# Recognition of the Trp48 face of a Rieske domain by a nanobody

The most distinctive feature of this binding site is a tryptophan. Its broad aromatic side chain lies on the face of a Rieske domain-containing protein from Streptomyces, where all three variable loops of a nanobody converge on it. Rieske domains are best known for holding an iron-sulfur cluster that takes part in electron transfer. The structures described here were modelled, and every change in binding was judged by computation, with nothing tested at the bench.

Target, the Rieske domain-containing protein: MTHPVDSAVAPSAQVPSVTLKLDDIPERTPHPVTIGRRALLLFRYGDWVYATAARCTHQGVELADGELSGSLLRCPWHGVKFDIRTGARVNQPNCRDLRTFRTEVEDDQVTVYDQAISAPKGATS

Starting nanobody: QVQLQESGGGSVQAGGSLTLSCAASGYTPGLDFSGWFRQAPGKENEGVAAINDILGRTTYADSVKGRFTISRDNAKDTVYLRMNSLKPEDTAIYYCASADLPPDKPEGYKYWGQGTQVTVSS

Computed backbone of the complex, before any changes:
């Protein structure tokens, strides 16, 4: 029932992941996590959790302190905005989109995978 | 203006199947979260199923798990609810709804259809 954009049947038994309690993730607030050396941010909306890379694609600035308004996360340094659902950059044409990552929620646990789901769709078609 | 229109309702005997459709028309940017709700006479509106295209995930009310399946076509203009093993208690008006982010309450859905009746007889 998952729908990964870059692989429908990925053999992901070896995909790195981290599992945490859903209740440890504050609502609608960037929440840092790591998988190995990969830094990610989680964004909780009830029982649904979005995950993005933790660093702005403009100049690598940490996004954890960014301002979240609806689905838009604003980088604290240069004001680049990203839609945390898709990674799409909305106001800076010279940046790449932010990577987003697969999550699963079961019972009161969230598993976040080191598996990108928002390859920039070339974005520009 | 976004408009949602349900279809596929009707009468069926217990144990039967129906598939509901929810067609979206108009401009629909960023409405990646859709759900089905139902309301039986004298009861509150109940969430039945939801689909989040971004996360590639679906959820179901406990009362319909294993019997109902929510899906979306490749164009993402139509959401379906396939209902198998129908019971008399599934009798209700079924509504589809859409939002940009998963709402914590039904009031957070931005658009609603007009509803389609499903009647399941013994």
């Amino acid at each position: 029932m998952t729908h990964p954009v870059d692989s429908a049947v990925a053999p992901s038994a070896q995909v790195p992941s981290v599992t945490l309690k859903l209740d440890d993730i504050p609502e609608r607030t960037p929440h840092p996590v790591t998988i190995g050396r990969r830094a990610l941010l989680l964004f909780r909306y009830g029982d649904w959790v979005y995950a993005t890379a933790a660093r702005c694609t403009h100049q690598g600035v940490e996004l954890a302190d960014g301002e979240l308004s609806g689905s838009l996360l604003r980088c604290p340094w240069h004001g680049v905005k990203f839609d945390i659902r898709t990674g799409a950059r909305v106001n800076q044409p010279n940046c790449r989109d932010l990577r987003t990552f697969r999550t699963e929620v079961e019972d009161d646990q969230v598993t976040v995978y080191d598996q990108a789901i928002s390859a920039p769709k070339g974005a520009t078609s | 203006q976004v408009q949602l229109q349900e279809s596929g309702g009707g009468s069926v005997q217990a144990g039967g199947s129906l598939t509901l459709s929810c067609a979206a028309s108009g401009y629909t940017p960023g409405l990646d979260f859709s759900g089905w709700f139902r309301q039986a006479p004298g009861k509150e509106n109940e969430g039945v199923a939801a689909i989040n295209d971004i996360l590639g995930r679906t959820t179901y009310a406990d009362s319909v798990k294993g019997r109902f399946t929510i899906s979306r076509d490749n164009a993402k203009d139509t959401v379906y609810l396939r209902m198998n093993s129908l019971k008399p208690e599934d009798t209700a008006i079924y509504y589809c709804a859409s939002a940009d982010l998963p709402p914590d309450k039904p009031e957070g859905y931005k658009y609603w259809g007009q509803g389609t009746q499903v009647t399941v007889s013994s």

Residues are numbered sequentially along each chain as shown, so the nanobody numbers do not follow an antibody numbering scheme. The tryptophan is Trp48 of the target. In the starting model it was contacted by the nanobody's Phe33 from CDR1, by Asn52, Leu55, Arg57 and Thr59 from CDR2, and by Pro102 from CDR3. Beside it, the target's Tyr45 and Tyr50 extended the aromatic surface, with Leu101 of CDR3 reaching both. The target's Arg85 formed a second centre: it made a salt bridge with the nanobody's Asp32 and accepted company from the backbones of Gly30 and Asp100, both hydrogen bonded to it. This starting nanobody served as the first template.

## Three loops around Trp48 and Arg85

The first design carried the mutation G30N in CDR1. Gly30 has no side chain, and it met the target through its backbone, which was hydrogen bonded to Arg85. The mutation was expected to hurt binding, and the template was retained. Asn30 kept the backbone hydrogen bond, but the nanobody's pose shifted, and its Asp104 came close to the target's Glu27, a residue of like charge. The added side chain probably disturbed a spot that suits glycine, although the contacts do not prove this.

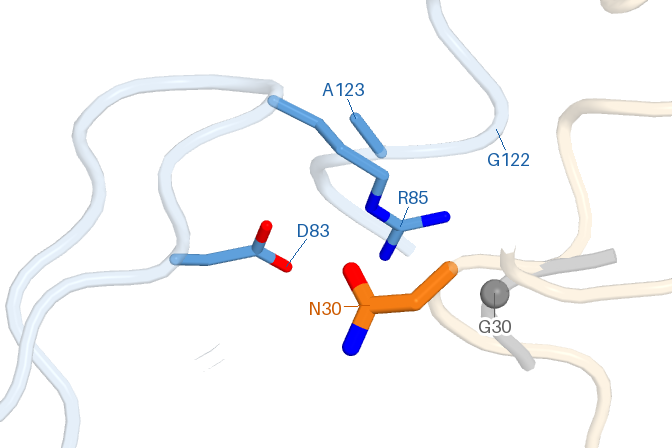
Close-up of G30N, with the old side chain in gray, the new one in orange and the target's Asp83, Arg85, Gly122 and Ala123 in blue. Here and below, any dashes link polar atoms that lie close in one sampled model; the discussion ignores those that don't recur across predictions.

In the next design, N52K replaced a CDR2 residue that lay against Trp48 and was hydrogen bonded to Tyr50. The modelled interaction became far weaker, so Asn52 stayed in the template. The model no longer settled on a reliable binding arrangement, and no new contacts could be read. Lysine is longer than asparagine and positively charged, which probably made it a poor substitute at this close contact.

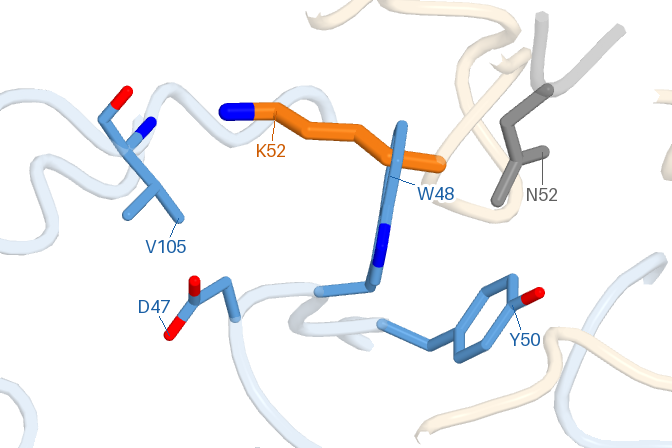
Close-up of N52K, laid onto the earlier design's pose, with the target's Asp47, Trp48, Tyr50 and Val105.

P102R then altered CDR3, where Pro102 rested against Tyr45, Trp48 and Tyr50 of the target. This mutation was expected to reduce affinity severely and was not kept. Again the prediction offered no dependable placement from which to describe Arg102. A likely reason is that a long, charged side chain cannot stand in for a compact, apolar ring among three aromatic residues.

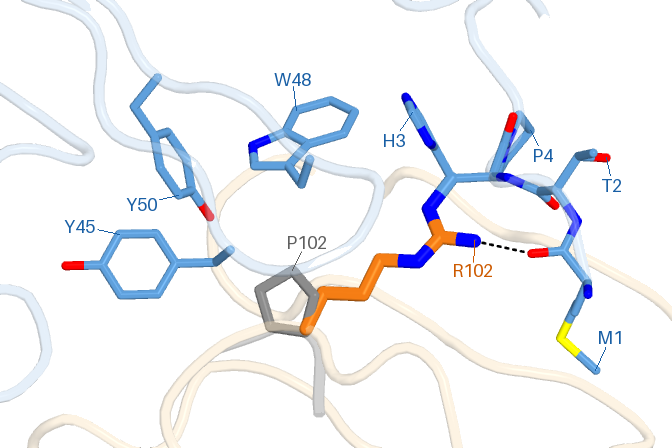
Close-up of P102R, with the target's Tyr45, Trp48 and Tyr50 drawn along with Met1 to Pro4.

## The Arg85 and Tyr50 contacts

The next design returned to position 30 with G30Y, placing a large aromatic side chain where the template's glycine offered only its backbone to Arg85. The expected loss was large, greater than that for asparagine at the same position, and the template did not change. No trustworthy pose emerged, so the fate of the Arg85 hydrogen bond is unknown. Taken with G30N, the result suggests that position 30 tolerates added bulk poorly.

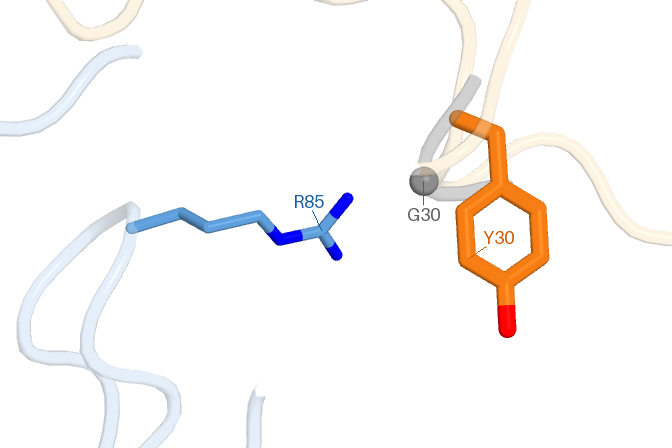
Close-up of G30Y, with the target's Arg85.

N52Q was a more conservative mutation than N52K. Glutamine carries the same amide group as asparagine on a side chain one carbon longer, and the residue it replaced touched Trp48 and was hydrogen bonded to Tyr50. Even so, it was expected to hurt binding badly, and Asn52 was retained. The bound arrangement could not be predicted with any certainty. Because the amide was preserved, the length of the side chain seems to matter here as well as its chemistry.

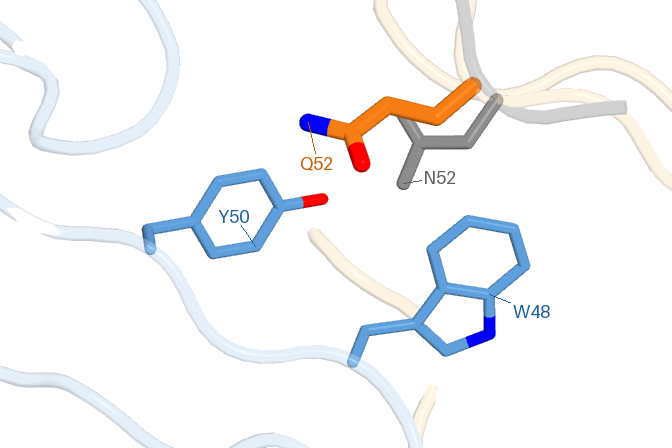
Close-up of N52Q, with the target's Trp48 and Tyr50.

With N52F, the same asparagine, with its contacts to Trp48 and Tyr50, gave way to an aromatic residue. The modelled interaction weakened greatly, and the template remained as before. Here too, the model gave no firm position for the new side chain. Phenylalanine could in principle lie against a tryptophan, but it is bulkier than asparagine and its side chain cannot form the hydrogen bond to Tyr50, which may explain the loss.

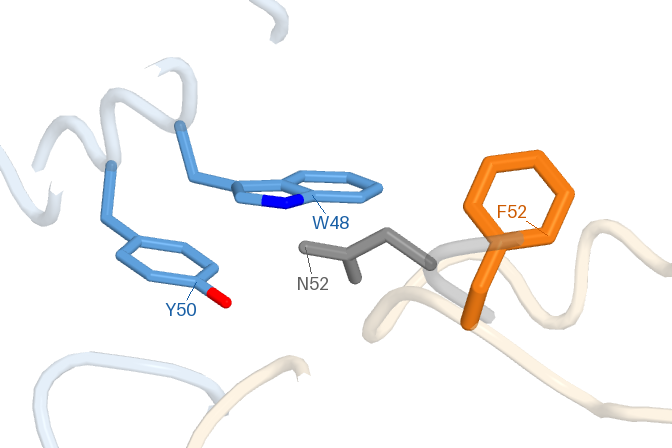
Close-up of N52F, with the target's Trp48 and Tyr50.

## The outer part of CDR1 and the CDR3 proline

P29R changed the neighbour of Gly30. In the template, Pro29 made no lasting contact with the target. The mutation was expected to enhance affinity, and P29R was carried forward into a new template. Arg29 formed a hydrogen bond with the target's Thr124. The likely benefit is that a long, polar side chain found a partner where proline had none.

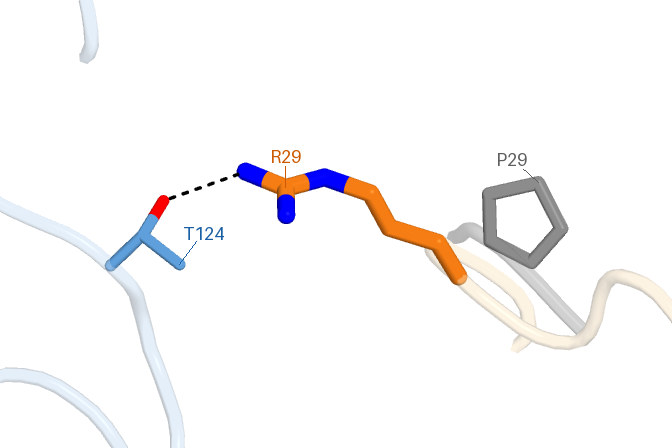
Close-up of P29R, with the target's Thr124.

On this template, P102V exchanged the CDR3 proline for another apolar residue. Pro102 still lay against Tyr45, Trp48 and Tyr50. The mutation was expected to reduce affinity by a wide margin, and the proline was kept. The predicted complex was too uncertain to show what Val102 touched. Since valine is apolar too, avoiding charge is evidently not sufficient at this position, and the rigid ring of proline may be part of what is needed.

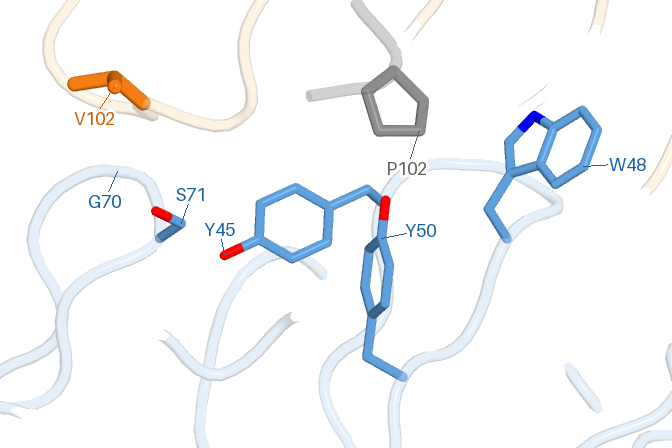
Close-up of P102V, laid onto the earlier design's pose, with the target's Tyr45, Trp48, Tyr50, Gly70 and Ser71.

## CDR2 from Asp53 to Thr59

D53E lengthened an acidic side chain in CDR2 while preserving its charge. Asp53 made only marginal contact with the target's Pro120. Predicted binding was essentially unchanged, and the template stayed as it was. Glu53 had no lasting contact with the target. There was little interaction to lose, which fits the neutral result.

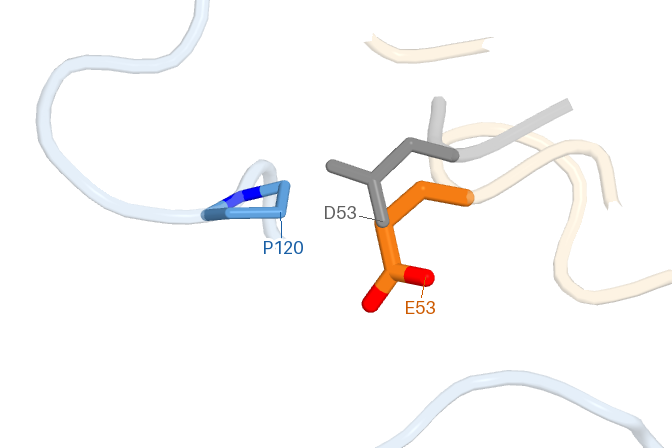
Close-up of D53E, with the target's Pro120.

T59K acted at the far end of the same loop, where Thr59 lay against Trp48. With this mutation the modelled interaction grew stronger, and the template now carried P29R+T59K. Lys59 maintained the contact with Trp48 and added a salt bridge with the target's Asp47. The nanobody's Arg57 also gained a hydrogen bond to the backbone of Asp47, a contact seen in the starting model. The pairing of opposite charges between Lys59 and Asp47 is the most likely source of the gain.

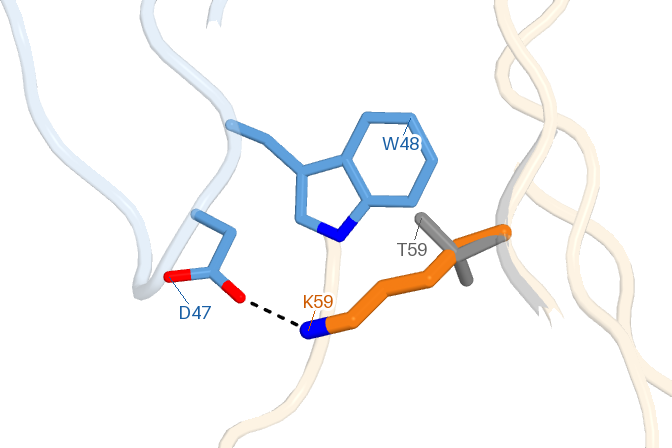
Close-up of T59K, with the target's Asp47 and Trp48.

L55F placed an aromatic ring where Leu55 contacted Trp48, Val49 and Tyr50 of the target. It was expected to hurt binding severely, and leucine remained in the template. No stable solution was predicted, leaving the contacts of Phe55 undefined. Both residues are apolar, so the larger, flat ring probably failed to fit the space that leucine occupied.

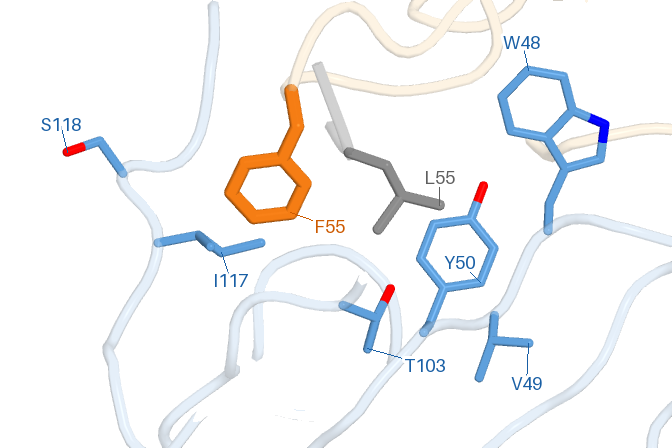
Close-up of L55F, laid onto the earlier design's pose, with the target's Trp48, Val49, Tyr50, Thr103, Ile117 and Ser118.

I54W enlarged the adjacent residue. In the template, Ile54 touched Tyr50, Arg85 and Pro120. A large drop in affinity was expected, and the mutation was not carried forward. This time contacts could be read, and there were many: Trp54 lay against Arg85, Thr86 and Ile117, and its side chain was hydrogen bonded to Thr100 and to the backbone of Arg85. However, the contacts of Ile54 with Tyr50 and Pro120 were gone. Nearby, Leu55 lost Val49, while Arg57 lost both Trp48 and the backbone of Asp47, moving against Glu104 instead. The bulky tryptophan probably gained its own contacts at the expense of its neighbours.

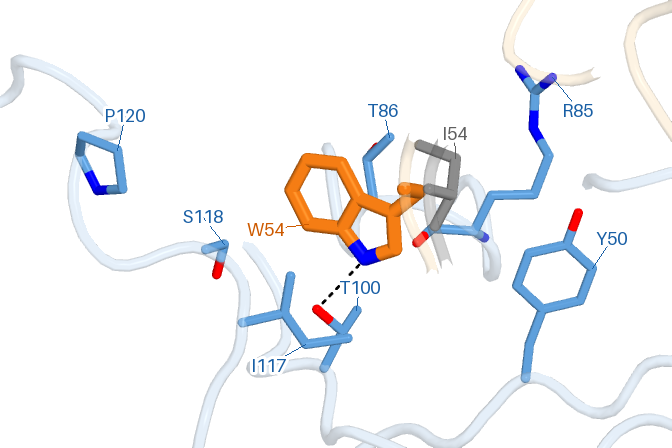
Close-up of I54W, with the target's Tyr50, Arg85, Thr86, Thr100, Ile117, Ser118 and Pro120.

## Phe33, Asn52 and Asp32 at the centre

F33A removed the aromatic ring that CDR1 laid against Trp48. The modelled interaction became much weaker, and Phe33 was kept. Ala33 had no lasting contact with the target, the pose shifted, and the nanobody's Leu101 lost Tyr50. Asp104 also came near the target's Glu27, as it had in G30N. Alanine is probably too small to replace the contact between two aromatic side chains.

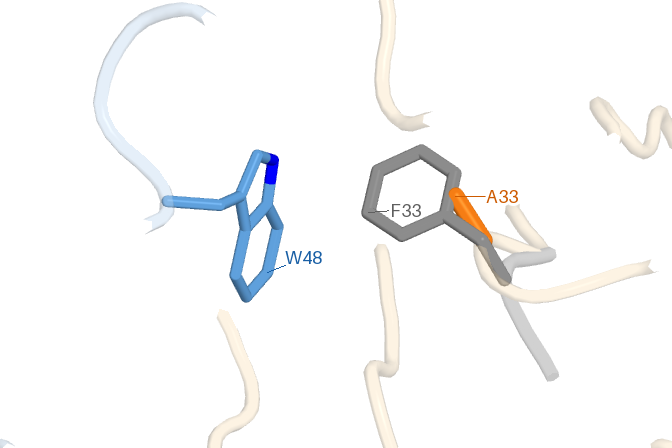
Close-up of F33A, with the target's Trp48.

N52T offered a smaller polar residue in place of the asparagine that joined Trp48 and Tyr50. It was expected to reduce affinity greatly, and the template was unchanged. Thr52 still lay against Trp48, but the hydrogen bond to Tyr50 was lost. So were the salt bridge between the nanobody's Asp32 and Arg85 and the contact between Leu101 and Tyr50. Contact with Trp48 alone therefore appears insufficient at this position.

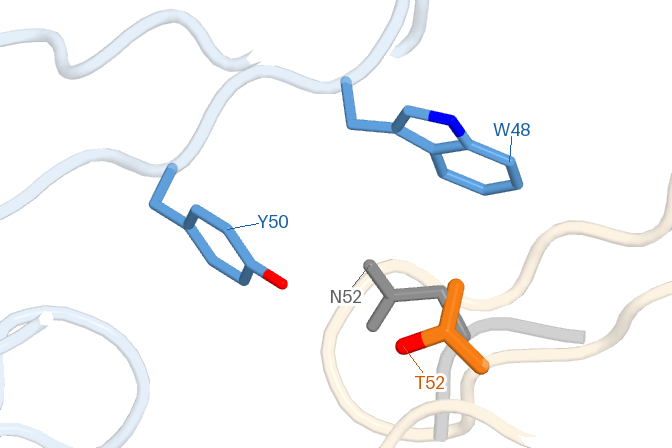
Close-up of N52T, with the target's Trp48 and Tyr50.

D32T removed the acidic partner of Arg85, exchanging a salt bridge for a neutral side chain. The mutation was nevertheless expected to help, and it joined the template. Thr32 was hydrogen bonded to Arg85 and lay against Ala123, while the backbones of the nanobody's Gly30 and the target's Gly122 formed a new hydrogen bond. Threonine is both polar and partly apolar, which may let it serve Arg85 and Ala123 together, though the contacts alone do not show why this outweighed a salt bridge.

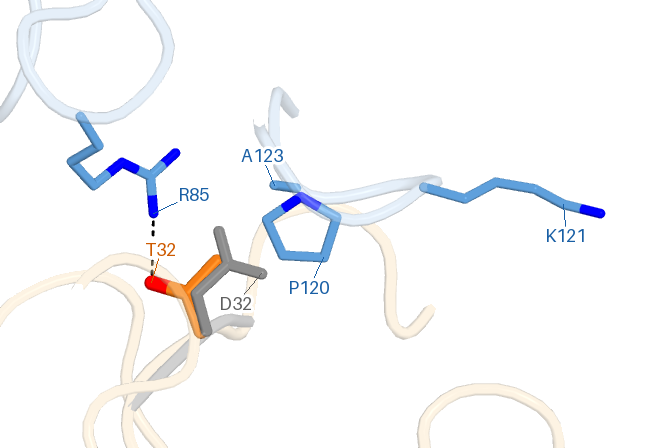
Close-up of D32T, with the target's Arg85, Pro120, Lys121 and Ala123.

## The assembled interface

The best design overall combined P29R+T59K+D32T, and its modelled interaction was far stronger than that of the starting nanobody.

Final nanobody: QVQLQESGGGSVQAGGSLTLSCAASGYTRGLTFSGWFRQAPGKENEGVAAINDILGRTKYADSVKGRFTISRDNAKDTVYLRMNSLKPEDTAIYYCASADLPPDKPEGYKYWGQGTQVTVSS

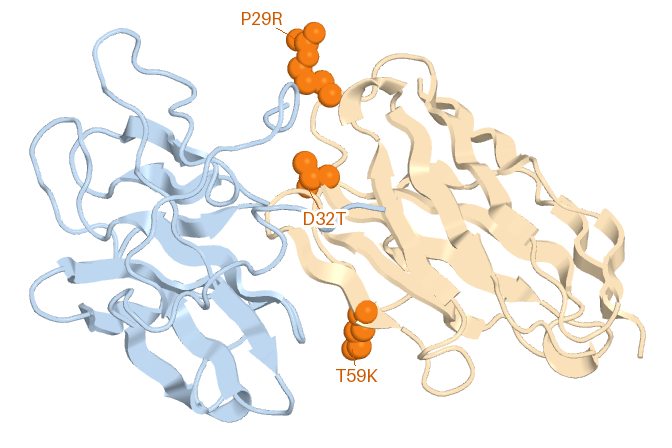
The whole final complex, with the target in pale blue, the binder in pale orange and the side chains that differ from the start as orange spheres.

Its model retained the central contacts with Trp48, Tyr50 and Arg85. Arg57 now formed a salt bridge with the target's Glu104, and the backbone of Pro102 was hydrogen bonded to Arg28. The hydrogen bond between Arg29 and Thr124 was not among the final contacts, so the explanation for P29R is less secure than its predicted benefit.

## What this target wants from a binder

The predictions favor a compact, closely fitted centre with polar and charged contacts around it. Against Trp48, they favor an aromatic residue at position 33, leucine at 55 and proline at 102; alanine, phenylalanine and either arginine or valine, respectively, were expected to be costly there. Position 52 calls for asparagine, since longer, aromatic and smaller replacements all fared badly. Isoleucine is preferred to tryptophan at 54, where extra contacts did not make up for disturbed neighbours.

Around Arg85, glycine is favored at position 30 and bulk is best avoided, while threonine at 32 was predicted to be better than aspartate, at least with P29R and T59K already present. Lysine at 59 suits the acidic Asp47 while still touching Trp48. Arginine at 29 is also favored over proline, with its mechanism in doubt. Position 53 appears permissive, although only a closely similar residue was examined there.